Researcher: Which surface of the target, a bacterial HTH LysR-type domain-containing protein, does this minibinder cover?

Modeller: It covers a strand near the target's N-terminus and one face of the C-terminal helix. Every structure and outcome here is predicted by computation, not measured.

Researcher: The target sequence is: MREFVMDLKVKWWLEKDGGLVLGKGRCMLLEAIDQQGSLREAARICGISYRAAWGKLRASEERLGEALAKSQPGKRGMKITPRARQLLKVFHSIDQKLEEATAAIVKKSLEE

The starting binder is: DESVYLEIELKPPEDASEEEAIKILLELAMAMLSIIFSDNPNIREKIREALKNKNVKFSYEDGRWRLIIIAQ

Each step edits the baseline, the best design so far. The first puts serine in place of Glu2, which rests against target Lys16, and tyrosine in place of Leu6, which grazes target Val10, Lys11 and Trp12. What happens?

Modeller: This is expected to be a much weaker binder, with no reliable placement on the target. Both edits lie in the binder's first strand, which pairs with the target's strand. Tyrosine may be too bulky there, though either edit could be responsible.

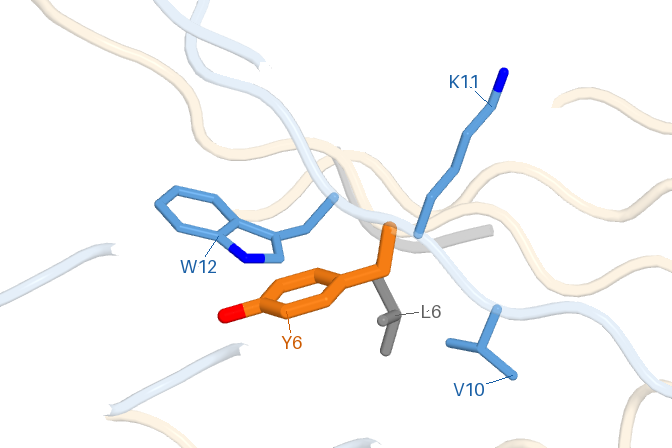
Tyrosine in place of Leu6 near target Val10, Lys11 and Trp12, with the old side chain gray, the new one orange and the target's residues blue. Only one of the repeated predictions is pictured each time, with dashes for its possible hydrogen bonds; a bond that most other predictions lack is treated as absent in the text.

Researcher: Next comes asparagine in place of Ser3, whose backbone pairs with target Glu15, and tryptophan in place of Ser38, a loop residue hydrogen-bonded to target Lys97.

Modeller: A weaker binder is expected. Asn3 keeps the pairing, while Trp38 only leans on target Lys97. Losing that hydrogen bond may be the cost, despite a new salt bridge from binder Glu7 to target Lys11.

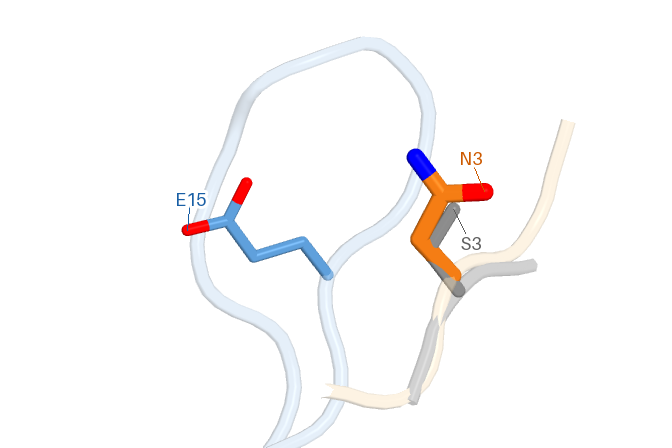
Asparagine in place of Ser3, beside target Glu15.

Researcher: What about glutamate in place of Val4, which sits against target Leu14, and lysine in place of Glu7, which pairs with target Lys11 and touches Trp13?

Modeller: The design is expected to be a far weaker binder, and its position becomes uncertain. Plausibly Glu4 brings charge into a greasy contact, while the binder's new lysine repels target Lys11.

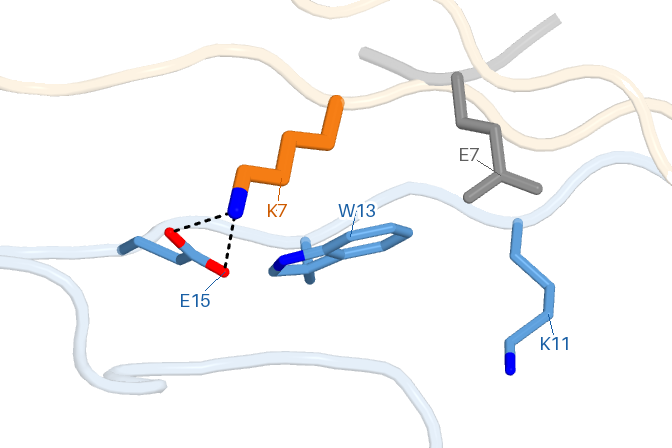
Lysine in place of Glu7, with target Lys11, Trp13 and Glu15.

Researcher: Now take phenylalanine in place of Tyr5, which lies on target Trp13 and hydrogen-bonds to Glu15, and tyrosine in place of Met32, a helix residue touching target Val10 and Ile105.

Modeller: This one is expected to be a stronger binder, and both edits enter the baseline. Phe5 loses the side-chain hydrogen bond but keeps its packing and backbone pairing. Tyr32 reaches target Leu8, Val10, Leu98, Ala101, Thr102 and Ile105, and hydrogen-bonds to Thr102. Its ring seems to fill the hydrophobic space between the target's strand and helix, though the edits share the credit.

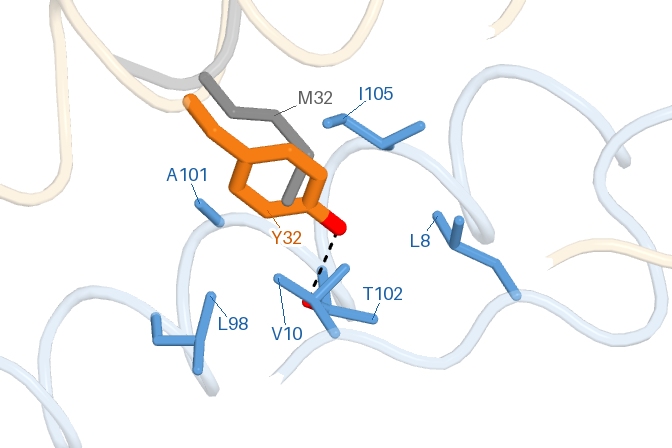
Tyrosine in place of Met32, among target Leu8, Val10, Leu98, Ala101, Thr102 and Ile105.

Researcher: How about aspartate in place of Glu2, beside target Lys16, and tyrosine in place of Glu9, whose backbone pairs with target Lys9?

Modeller: Expect a much weaker binder. The shorter Asp2 hardly reaches target Lys16, while Tyr9 keeps the pairing and lies against target Lys9. Lost reach or lost negative charge may matter, but these contacts scarcely explain so large a drop.

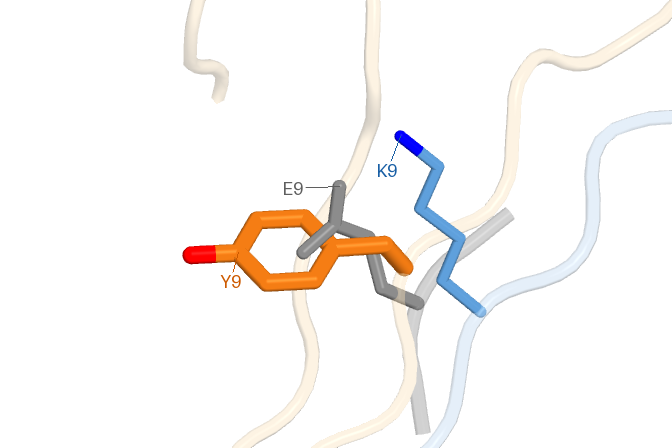
Tyrosine in place of Glu9, beside target Lys9.

Researcher: The next step has isoleucine in place of Glu7, by target Lys11 and Trp13, and tyrosine in place of Ile36, which nestles against target Lys97 and Leu98.

Modeller: It is expected to be a far weaker binder, with no dependable docked position. Tyr36 may crowd the target's helix, and Ile7 removes an acid next to target Lys11.

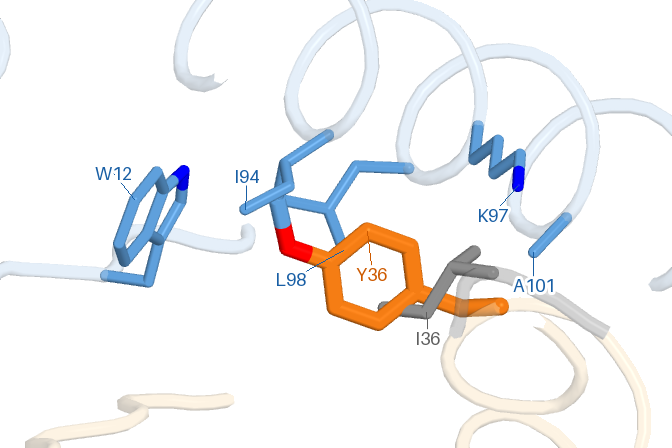
Tyrosine in place of Ile36, near target Trp12, Ile94, Lys97, Leu98 and Ala101.

Researcher: And proline in place of Glu14, in a binder loop, with valine in place of Lys46, in its second helix? Neither old residue keeps contact with the target.

Modeller: The pair is expected to make a stronger binder, so the baseline now carries Phe5, Pro14, Tyr32 and Val46. Neither new residue holds on to the target, so contacts do not explain the gain. Proline might stiffen the loop.

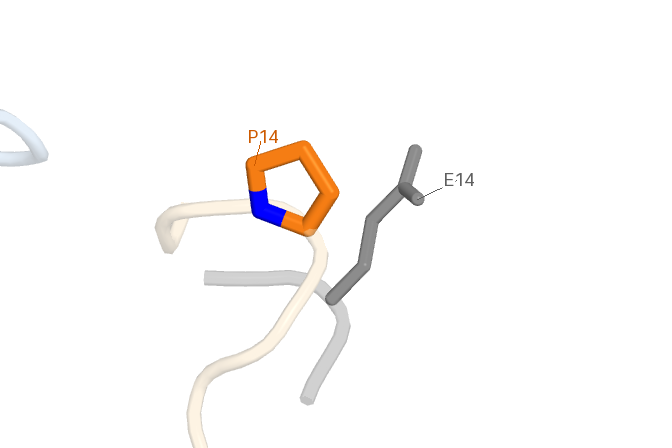
Proline in place of Glu14, with no target residue close enough to draw.

Researcher: Back on the first strand, take alanine in place of Ile8, which brushes target Leu8 and Lys9, and isoleucine in place of Glu9, paired with target Lys9.

Modeller: A much weaker binder is expected, and no convincing complex emerges. Since binder Ile8 makes so little contact, its bulk may instead support the binder's own fold.

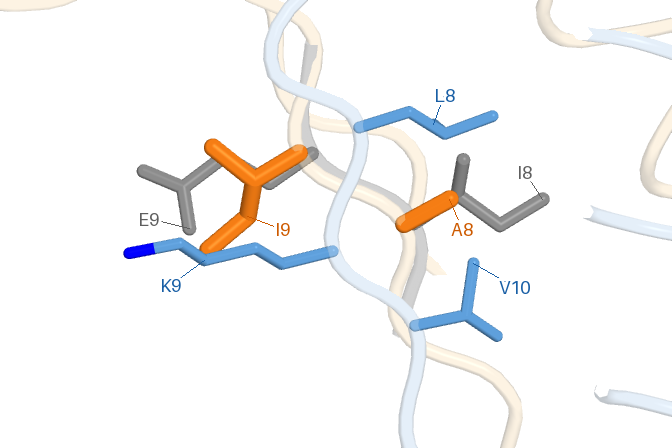
Alanine in place of Ile8 and isoleucine in place of Glu9, near target Leu8, Lys9 and Val10.

Researcher: What of isoleucine in place of Glu2, against target Lys16, and isoleucine in place of Leu6, lightly touching target Val10, Lys11 and Trp12?

Modeller: That is expected to be a weaker binder. Ile2 adds contact with target Leu14, while Ile6 slips away from target Val10. Isoleucine branches closer to the backbone than leucine and may fit position 6 less well.

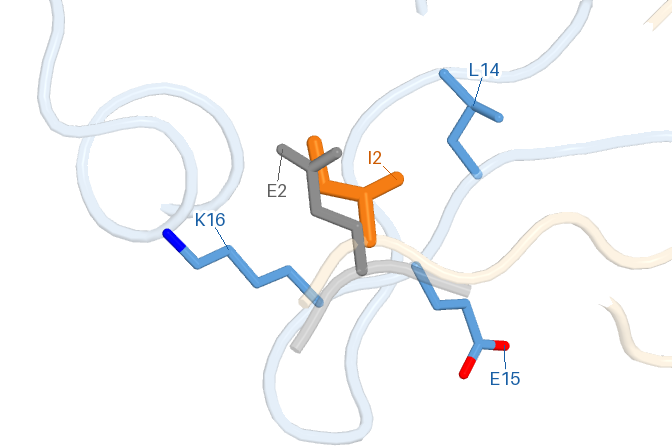
Isoleucine in place of Glu2, with target Leu14, Glu15 and Lys16.

Researcher: Consider alanine in place of Ile8, near target Leu8 and Lys9, with arginine in place of Lys11, a binder loop residue skimming target Phe4 and Asp7.

Modeller: This is expected to be a far weaker binder. Ala8 meets target Val10, and Arg11 pairs its backbone with target Asp7. However, binder Ile36 loses target Leu98, and binder Arg64 loses its packing and backbone bond with Asp7. The smaller residue at 8 may let the binder shift.

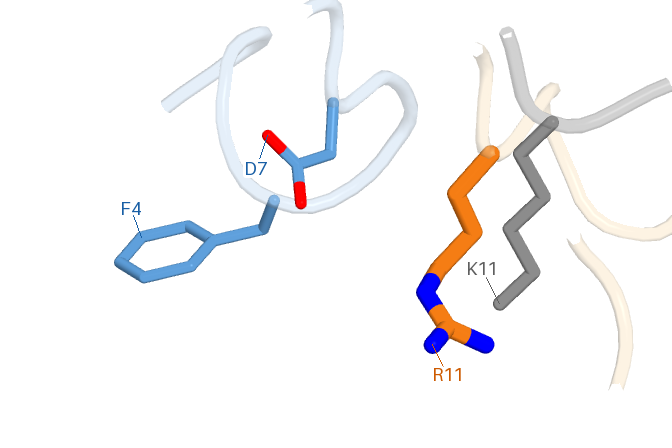
Arginine in place of Lys11, near target Phe4 and Asp7.

Researcher: Suppose alanine in place of Ile8, by the target's strand, comes with alanine in place of Leu28, a helix residue resting on target Ile105.

Modeller: Again a much weaker binder is expected. Both alanines make only glancing contact, and binder Arg64 loosens from target Asp7. Every large drop with Ala8 involves a partner edit, but the pattern suggests this position needs bulk.

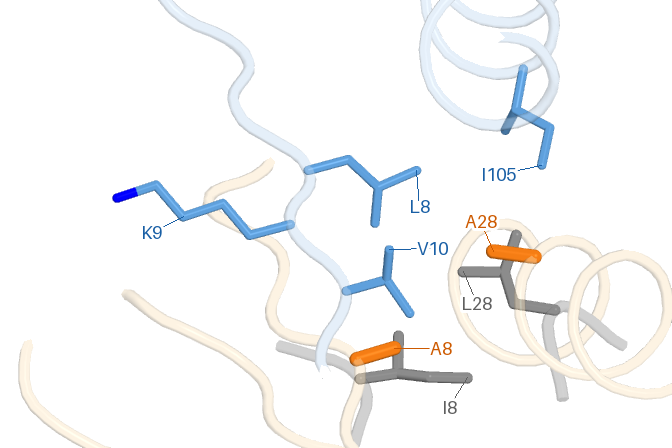
Alanine in place of Ile8 and of Leu28, with target Leu8, Lys9, Val10 and Ile105.

Researcher: What if isoleucine in place of Glu2, at target Lys16, joins arginine in place of Lys11, near target Phe4 and Asp7?

Modeller: It is expected to be about as strong a binder as the baseline, which stays unchanged. Ile2 touches target Leu14 and Lys16, while Arg11 pairs with target Met6 and forms a salt bridge to Asp7. Both seem tolerated, which points toward their earlier partners, Ile6 and Ala8, as the liabilities.

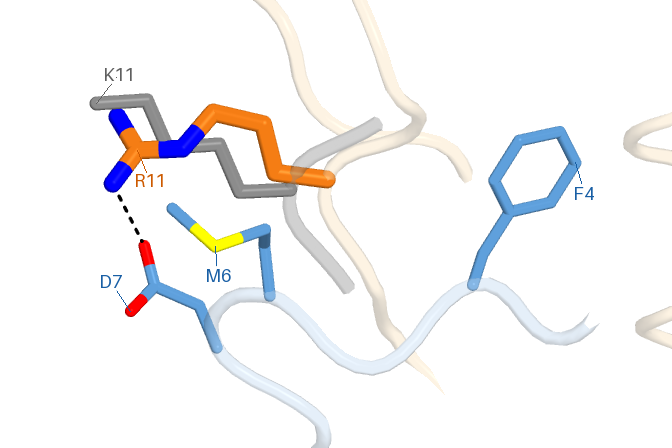
Arginine in place of Lys11, with target Phe4, Met6 and Asp7.

Researcher: Another step uses isoleucine in place of Leu6, at the edge of target Val10, Lys11 and Trp12, and isoleucine in place of Glu9, paired with target Lys9.

Modeller: The expectation is a weaker binder. Ile9 preserves the pairing, but Ile6 again loses target Val10, and binder Arg64 makes less contact with target Asp7. The shape at position 6 remains a suspect.

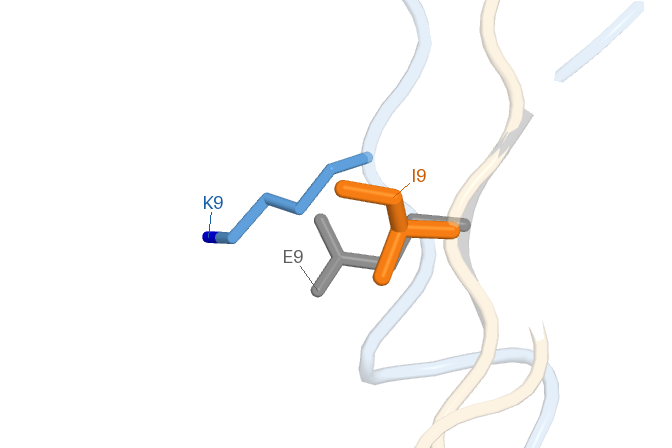
Isoleucine in place of Glu9, beside target Lys9.

Researcher: And valine in place of Leu6, by those same target residues, alongside isoleucine in place of Glu2, on target Lys16?

Modeller: This too is expected to be a weaker binder. Ile2 reaches target Leu14 as before, and Val6 keeps leucine's faint contacts. Because Ile2 seems tolerated, valine is the likelier cause, perhaps through poorer packing within the binder.

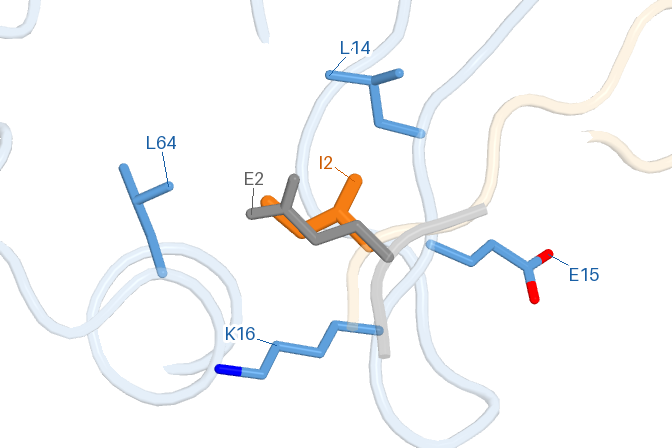
Isoleucine in place of Glu2, with target Leu14, Glu15, Lys16 and Leu64.

Researcher: Now take tryptophan in place of Glu9, paired with target Lys9, and aspartate in place of Arg64. That arginine, on the binder's third strand, salt-bridges target Asp7 but sits near the like charge of target Lys9.

Modeller: Binding is expected to be essentially unchanged, and neither edit is kept. Trp9 retains the pairing and Asp64 leaves the interface, while binder Lys11 engages target Asp7. That contact and the relieved repulsion may offset the lost bridge. Neither bulk nor lost charge at position 9 seems necessarily harmful.

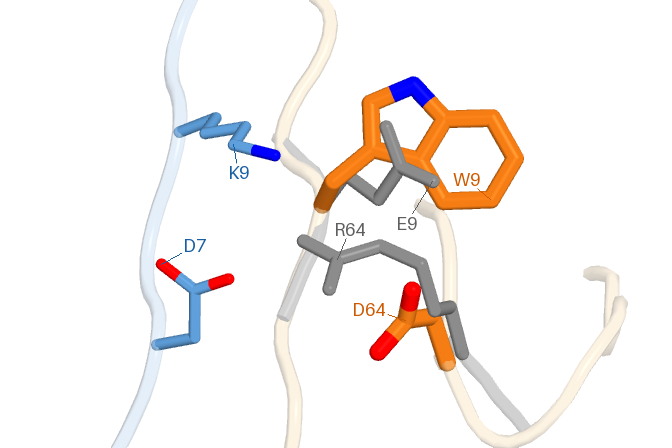
Tryptophan in place of Glu9 and aspartate in place of Arg64, near target Asp7 and Lys9.

Researcher: How does arginine in place of Ser3, paired with target Glu15, fare with leucine in place of Phe5, which lies on target Trp13 and Glu15?

Modeller: It is expected to be a weaker binder. Both keep their backbone bonds, and Leu5 touches the same residues. A flat ring may suit target Trp13 better, though Arg3 could contribute, as could binder Asp1 now lying near the like charge of target Asp17.

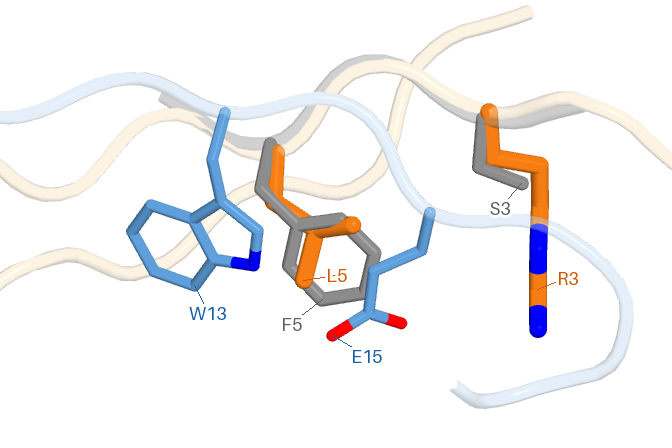
Leucine in place of Phe5 and arginine in place of Ser3, with target Trp13 and Glu15.

Researcher: In the first helix, consider glycine in place of Glu20, salt-bridged to target Arg2, and lysine in place of Tyr32, which contacts target Val10 and Leu98 and hydrogen-bonds to Thr102.

Modeller: A far weaker binder is expected, without a trustworthy binding position. Lys32 would bring charge into a hydrophobic space, while Gly20 cannot form the bridge and may loosen the helix.

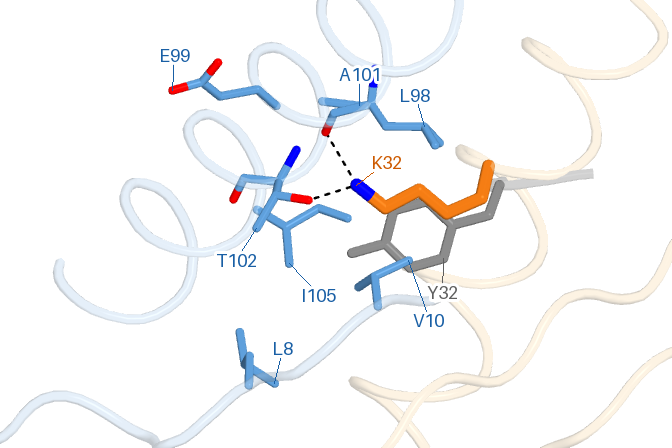
Lysine in place of Tyr32, among target Leu8, Val10, Leu98, Glu99, Ala101, Thr102 and Ile105.

Researcher: What about glycine in place of Ser3, paired with target Glu15, and lysine in place of Leu6, grazing target Val10, Lys11 and Trp12?

Modeller: That is expected to be a much weaker binder, and its placement is unresolved. Glycine may make the strand too flexible, and lysine puts charge among largely hydrophobic neighbours.

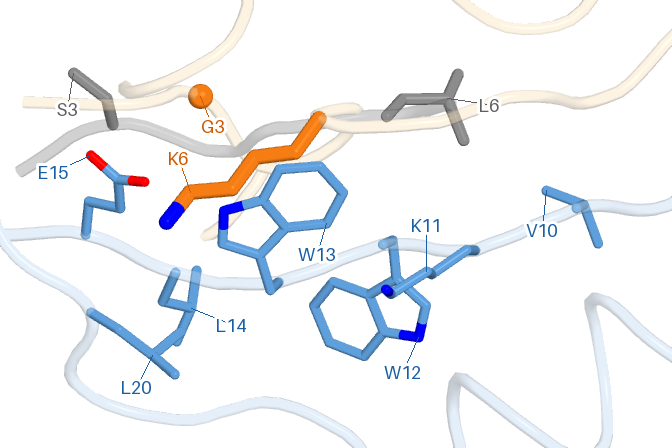
Lysine in place of Leu6 and glycine in place of Ser3, overlaid on the earlier design's pose, with target Val10 through Glu15 and Leu20.

Researcher: Which design is best overall?

Modeller: The baseline with Phe5, Pro14, Tyr32 and Val46 has a confidently predicted interface and is expected to be a much stronger binder than the start. Its sequence is: DESVFLEIELKPPPDASEEEAIKILLELAMAYLSIIFSDNPNIREVIREALKNKNVKFSYEDGRWRLIIIAQ

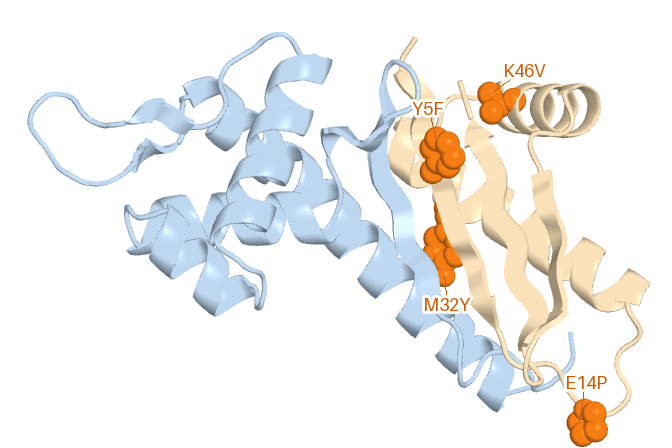
The final complex, with the target pale blue, the binder pale orange and side chains that differ from the start as orange spheres.

Researcher: So what does this target want from a binder?

Modeller: The predictions favor a strand that pairs its backbone with target Lys9, Lys11, Trp13 and Glu15. Along it, they favor hydrophobic Val4, an aromatic ring at 5, leucine at 6, an acid at 7 and a bulky aliphatic residue at 8. Binder positions 2, 9, 11 and 64 allow some variation.

On the binder's helix, they favor Tyr32 reaching target Val10, Leu98 and Thr102, flanked by aliphatic Leu28, Ile35 and Ile36. At the rim, binder Asp15 and Glu20 complement target Arg2, while binder Pro13 and Ile24 cover target Phe4.

They disfavor charge at binder positions 4, 6 and 32, alanine at 8 or 28, tyrosine at 6 or 36, and glycine at 3 or 20. Because the edits come in pairs, each preference remains an inference.